The target is the UPF0235 protein DCW68_06425 from Alphaproteobacteria.

Target sequence: MMFTPTNNGLRFMVKLTPKGRKNALCGTISSPEGGEILKASVTAAPEDGKANEALIRLLSDSWDIPRATFCLTSGATSRLKGLFISGNPQALIGQAEGWPKISPGSKRK

Starting 68-residue minibinder: ESEDERAARRAMRKAVDAVRNNKLTREQREKIYQRVADELDRILGDEEGDRFFEEFLEEMRKVIEAQQ

Here is the predicted structure of the unmutated complex.
């Protein structure tokens, strides 16, 4: 599973490609720690947190979750980032089953 | 194999050896993964760096399983 529940939300990891061709979720890769790492690309440059902001907007739009529920927990200046979604972890886990990991039109099945 | 690909594999091997030879916490291993991801993208560019990073993670999975 991609998400690790905590007492007040879900944690997950993203490998982010900045300055890409489009804003898209690009699937997952297996984590050595168990579960999966989400792959994403954004068109924004990495400087001044622009790529981080674009990533959160992409996730918010893709999963229909308010941007304010997301925060970075690690890797603010790294291509591999830790993120957190605040909320009831049991409710979020149930919803996460429906969250896309590949944006429409970014990859064919 | 190009010179950049050899440099990338040296960086990957160094990280694998660090994890294999030490008892690291999950947080410590994740910091290593972050450094490897950034270094591979720097050496090879985003596309090839990502491909090599996936190979690195698969190798790391085997290392961690062997420690359990």
């Amino acid at each position: 599973m991609m998400f690790t529940p905590t007492n007040n939300g879900l944690r997950f990891m993203v490998k982010l490609t900045p300055k890409g061709r489009k804003n898209a979720l690009c699937g997952t890769i297996s984590s050595p720690e168990g579960g999966e790492i989400l792959k994403a690309s954004v068109t924004a440059a990495p400087e001044d947190g622009k790529a981080n902001e674009a990533l959160i907007r992409l996730l918010s739009d893709s999963w229909d979750i308010p941007r304010a529920t997301f925060c970075l927990t690690s890797g603010a200046t790294s291509r591999l980032k830790g993120l957190f979604i605040s909320g009831n972890p049991q409710a979020l886990i149930g919803q996460a089953e429906g969250w896309p990991k590949i944006s429409p039109g970014s990859k064919r099945k | 194999e190009s010179e950049d690909e050899r440099a990338a594999r040296r960086a990957m091997r160094k990280a694998v050896d660090a994890v294999r030879n030490n008892k690291l916490t999950r947080e410590q291993r994740e910091k290593i993964y972050q450094r490897v991801a950034d270094e591979l993208d720097r050496i090879l560019g985003d596309e090839e760096g990502d491909r090599f990073f996936e190979e690195f993670l698969e190798e790391m999975r085997k290392v961690i399983e062997a420690q359990q």

All structures and changes in binding reported here are computed predictions, not measurements.

The first mutant of the binder is R29->M/E30->P/E54->D. R29 forms a salt bridge with target E33, which E30 only grazes, while E54 lies against target I29 and pairs with K39. The predicted binding outlook is strongly negative. No reliable pose emerges, so contacts cannot explain the result, though a lost charge pair and a proline within helix 2 are plausible causes. The starting sequence remains the working design.

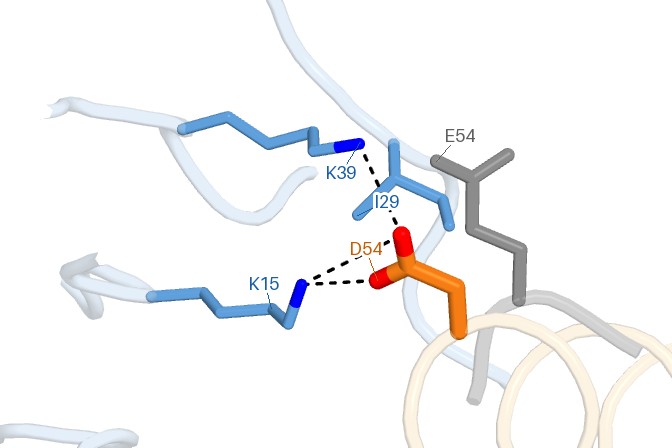
E54->D near target K15, I29 and K39, with the old side chain gray, the new one orange and target residues blue. These views use one predicted model apiece and draw its polar contacts as dashes; the text follows the consensus of the predictions, so the two can differ.

In R29->H/Y33->D/R61->H, the replaced R29 and Y33 both bond to target E33, and Y33 and R61 rest on target P32. This binder is predicted to stick far worse than the working design. H61 adds a hydrogen bond to the target P32 backbone, but H29 and D33 largely disengage. Weaker coverage of this target loop probably contributes.

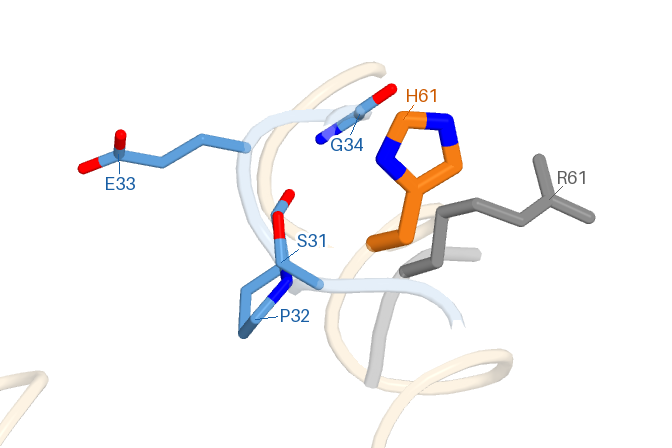
R61->H beside target S31, P32, E33 and G34.

R29->Q/E54->D/R61->H alters the salt bridges to target E33 and K39 and a contact with target P32. Benchmarked against the working design, it ranks far lower for predicted binding. D54 and H61 keep their partners, whereas Q29 hardly reaches target E33 and binder Y33 stops packing against it. The lost R29 charge pair is a likely cause, although it is not tested alone.

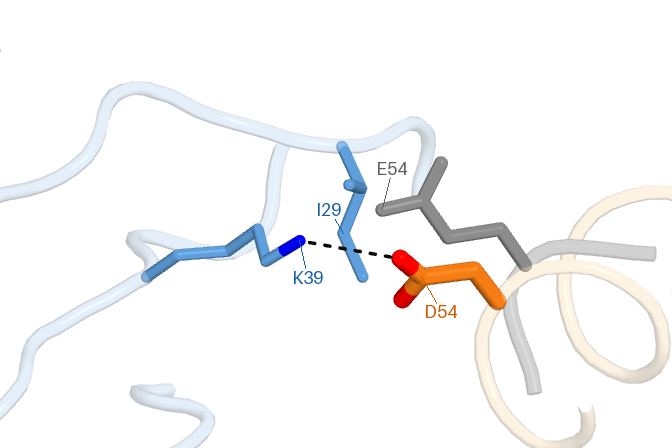
E54->D with target I29 and K39.

D50->W replaces a helix 3 carboxylate that pairs with target K15 and K39. The computed binding outlook is negative. W50 leans on target K15 and I29, but both salt bridges disappear, as do the binder's E54 bridge to target K39 and F53 contact with target K15. The bulky indole may disturb its neighbors.

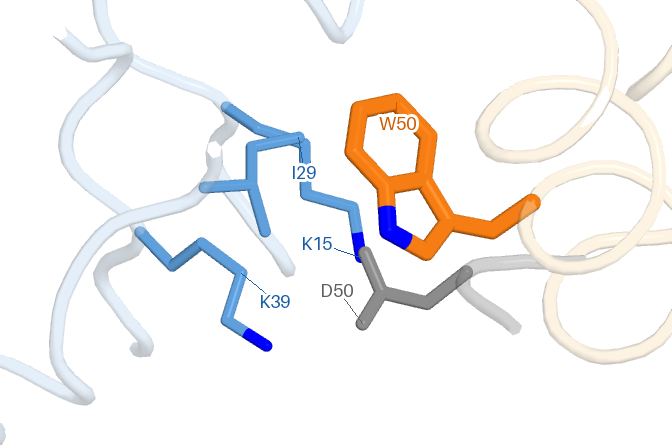
D50->W among target K15, I29 and K39.

Y33->S shortens a helix 2 residue that covers target P32 and E33 and hydrogen-bonds to the latter. The mutant is expected to bind less well than the working design. S33 only brushes target L80, suggesting that serine is too short to serve the loop as tyrosine does.

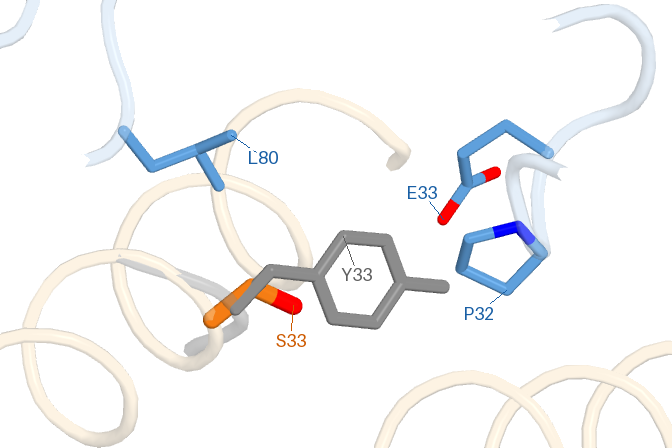
Y33->S with target P32, E33 and L80.

Y33->G/F53->Y/L57->M changes the same tyrosine, along with F53, which lies against target K15, and L57, which spans target I29 and P32. Its predicted binding ranks far below that of the working design. Y53 gains target I29, M57 loses it, and G33 leaves the loop. Glycine also destabilizes helices, so it may be the main liability.

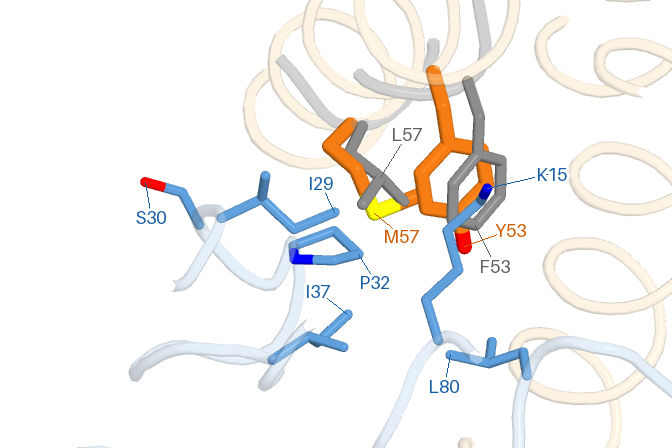
L57->M/F53->Y near target K15, I29, S30 and P32.

Y33->F/L57->K/I64->M replaces three residues that surround target P32. The modelled binding outlook is strongly negative. F33 keeps the ring contacts without the hydrogen bond, K57 shifts from target I29 to the S30 backbone, and M64 moves to target E33. Both the missing hydroxyl and the new charge at a nonpolar site could be costly.

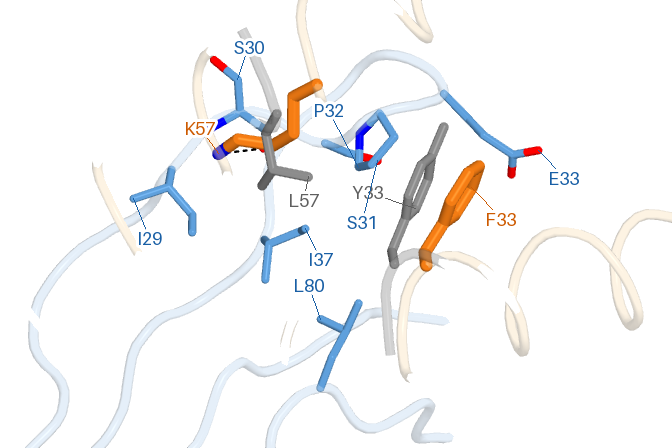
L57->K/Y33->F beside target I29, S30, P32 and E33.

F53->M removes the ring lying against target K15. This binder is predicted to hold the target less well than the working design. M53 still touches that lysine, but binder E54 and L57 lose target I29. A rigid ring may organize this patch better than a flexible chain.

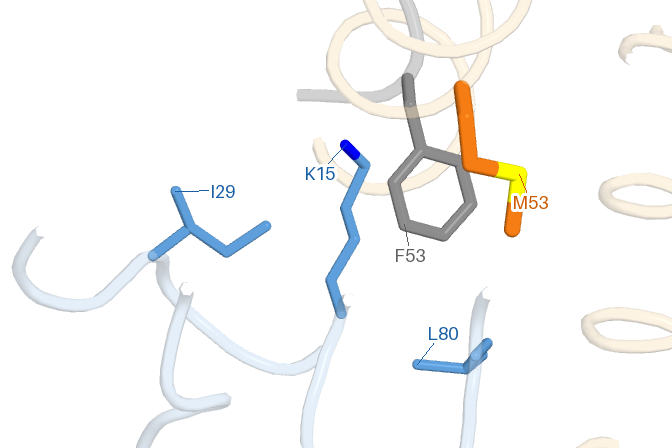
F53->M with target K15, I29 and L80.

R61->E reverses the charge of a residue resting on target P32. The mutant ranks about level with the working design for predicted binding and is not carried forward. E61 keeps the contact, which probably depends on the side chain's methylenes more than its charge.

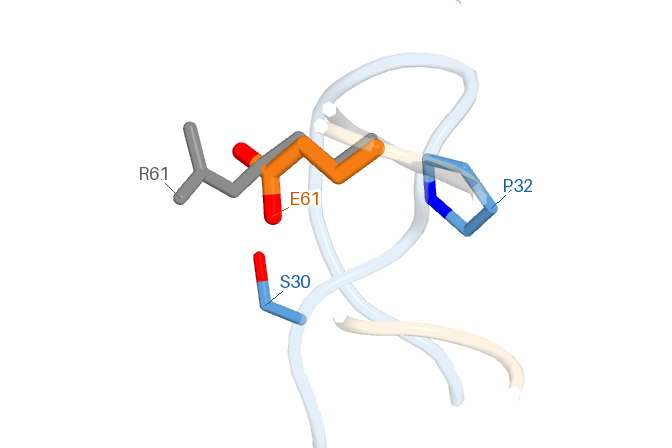
R61->E near target S30 and P32.

F53->S puts a small polar residue in place of the ring against target K15. The predicted binding outlook is strongly negative. S53 scarcely reaches the lysine, and binder L57 again loses target I29. Together with the milder loss for methionine, this suggests that position 53 needs nonpolar bulk.

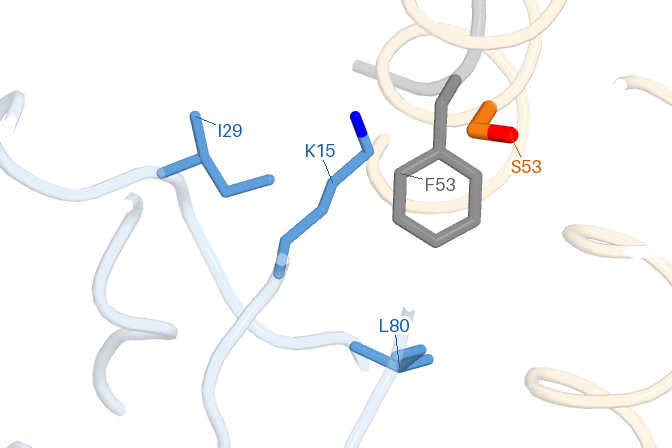
F53->S with target K15, I29 and L80.

Q34->L/D38->F/D46->Q changes three polar contacts. Q34 hydrogen-bonds to target S74 and the L80 backbone, D38 to target S78 and the R79 backbone, and D46 pairs with target R79 while touching T17. The mutant is expected to stick far worse than the working design. Q46 finds the target P18 backbone, but L34 keeps only a nonpolar contact with target L80 and F38 makes little contact. The lost helix 2 hydrogen bonds are the likeliest explanation.

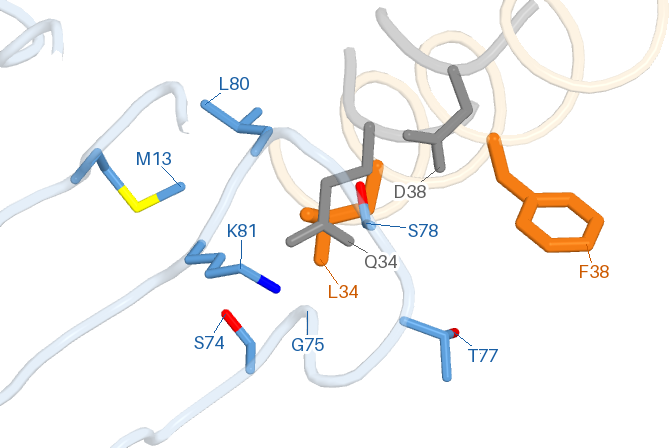
Q34->L/D38->F near target S74, T77, S78 and L80.

I64->K places a charge where isoleucine meets target P32. Compared with the working design, it ranks lower for predicted binding. K64 retains the contact, while the more distant binder D38 loses its hydrogen bond to the target R79 backbone. Lysine may suit the proline surface poorly, but the local contacts give no clear reason.

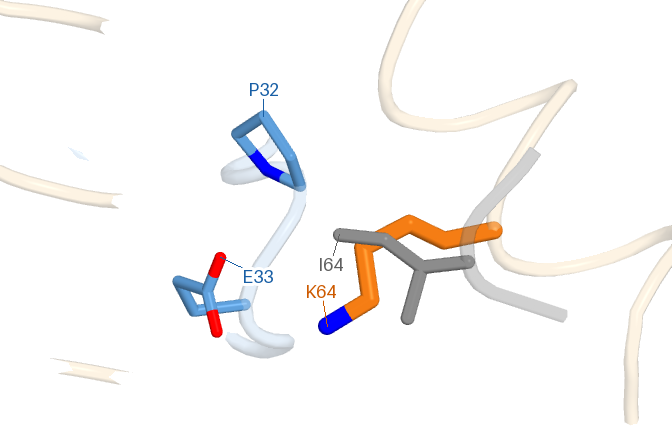
I64->K beside target P32 and E33.

D46->N neutralizes the residue that touches target T17 and forms a salt bridge with R79. The computed binding outlook is positive, and this mutant becomes the working design. N46 stays against target T17 and hydrogen-bonds to both R79 and the P18 backbone. Unlike a carboxylate, an amide can donate to a backbone carbonyl, which may explain the gain. Binder D41 still supplies a countercharge for target R79.

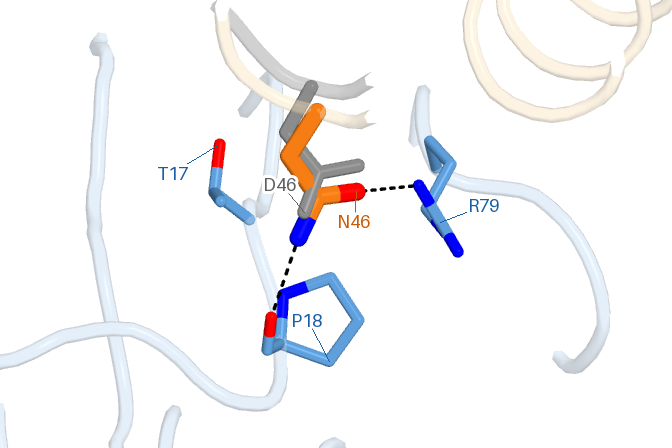
D46->N with target T17, P18 and R79.

E30->L/E48->L/D50->M removes three acidic groups. E30 skims target E33, E48 has no persistent partner, and D50 pairs with target K15 and K39. This binder is predicted to stick better than the working design and replaces it. The leucines add no interface contacts, while M50 lies along both lysines, which keep salt bridges to binder D41 and E54. Methionine may fit their aliphatic stems where tryptophan is too bulky, but no single mutation can be credited.

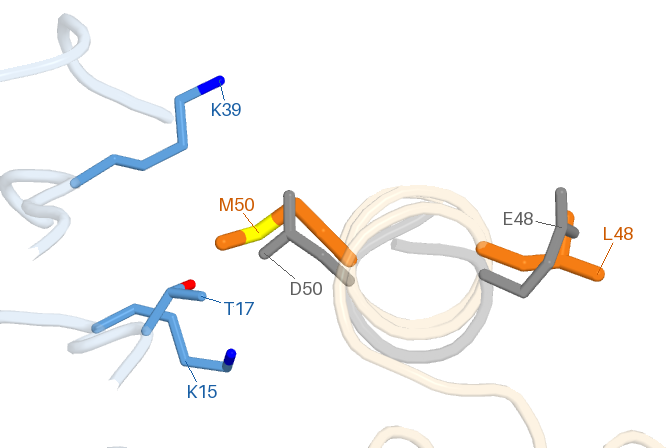
D50->M/E48->L, with target K15, T17 and K39.

In R26->S/L57->V/R61->I, the replaced R26 makes a salt bridge and a backbone hydrogen bond with target E33, L57 touches target I29 and P32, and R61 also meets P32. Predicted binding ranks about equal to that of the working design, which is retained. S26 nearly loses contact, V57 lies along target S30 to P32, and I61 meets target S31. The new packing may offset the loss, or R26 may be dispensable while R29 remains.

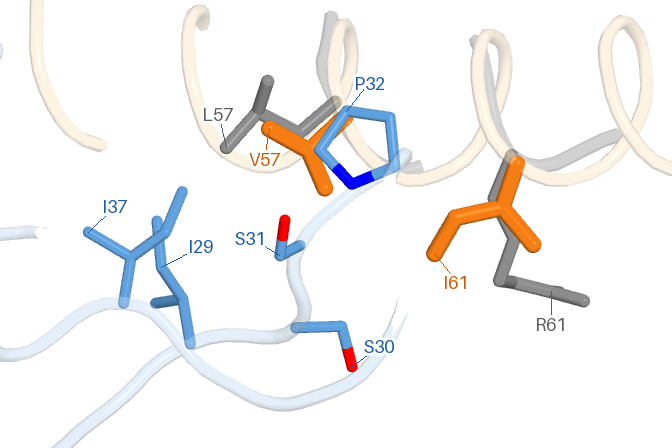
L57->V/R61->I near target I29, S30, S31 and P32.

R29->Q/F53->Q/E54->A replaces the binder's salt bridges from R29 to target E33 and from E54 to target K39, plus the ring against target K15. The modelled binding outlook is strongly negative. The complex cannot be placed reliably, so new contacts are unknown. Weakening several anchors at once is a plausible cause.

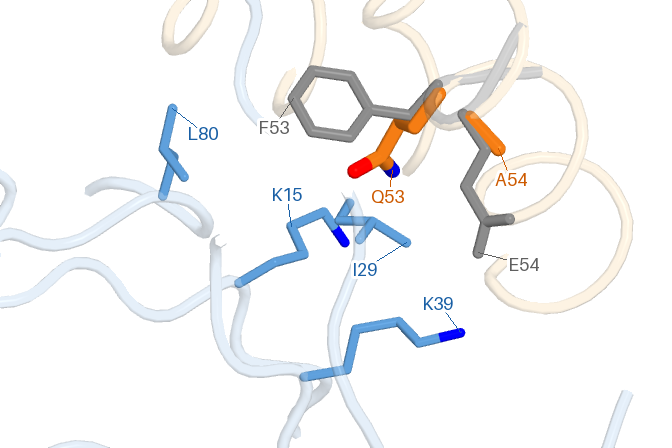
F53->Q/E54->A laid onto the earlier design's pose, with target K15, I29, K39 and L80.

A11->V alters a helix 1 residue with no lasting target contact. The mutant is expected to bind about as well as the working design and is not adopted. V11 also stays clear of the target, which probably explains the indifference.

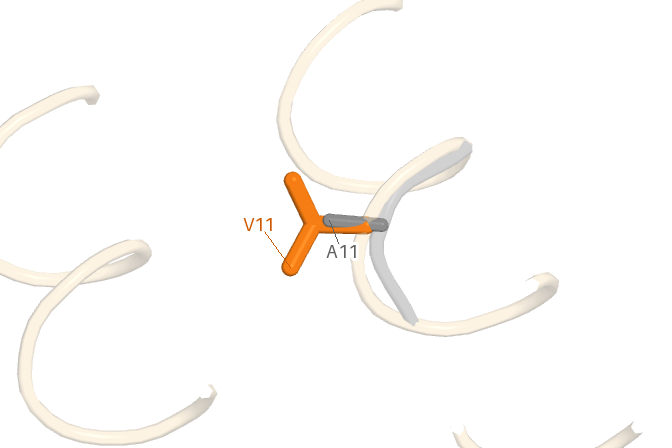
A11->V, with no target residue close enough to draw.

I64->V trims a methyl group from a residue touching target P32. It ranks about level with the working design for predicted binding, and I64 is kept. V64 only grazes target P32 and E33, suggesting that close packing here matters little.

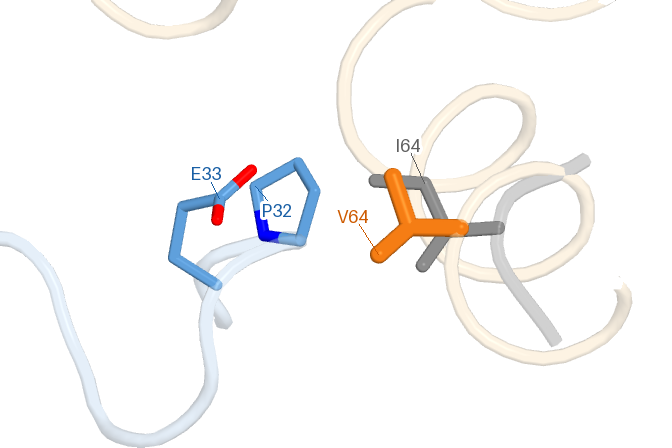
I64->V beside target P32 and E33.

The best design overall carries E30->L/D46->N/E48->L/D50->M. It is predicted to bind far better than the starting design, with a confidently modelled interface.

Final sequence: ESEDERAARRAMRKAVDAVRNNKLTREQRLKIYQRVADELDRILGNELGMRFFEEFLEEMRKVIEAQQ

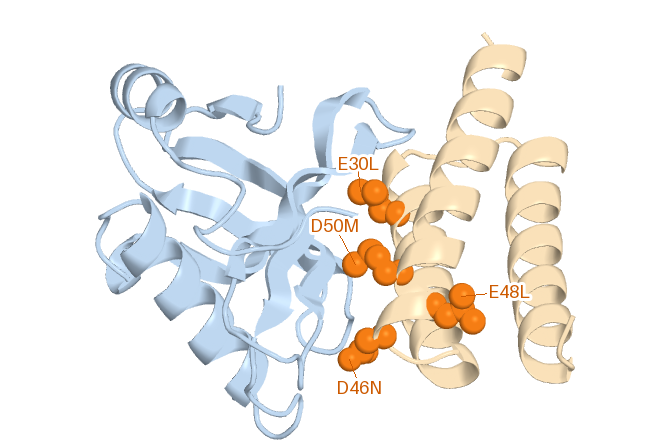
The final complex, with the target pale blue, the binder pale orange and side chains that differ from the start as orange spheres.

The predictions favor a binder that engages three target regions through helices 2 and 3. At the target's P32 and E33 loop, they favor tyrosine at binder position 33 and, on evidence from combined mutations, arginine at 29. Nonpolar residues at 57, 60 and 64 cover the proline, while 61 tolerates either charge. At target K15, I29 and K39, they favor phenylalanine at binder position 53, with acidic residues at 41 and 54 and methionine at 50 in the best design. Around target P18 and S78 to L80, they favor the hydrogen bonds of binder Q34 and D38 and an asparagine at 46.

The predictions disfavor small residues at binder positions 33 and 53, tryptophan at 50 and lysine at 64. Replacing R29, putting proline or glycine into helix 2, and making 34 and 38 nonpolar also appear best avoided, although each is seen only alongside other mutations.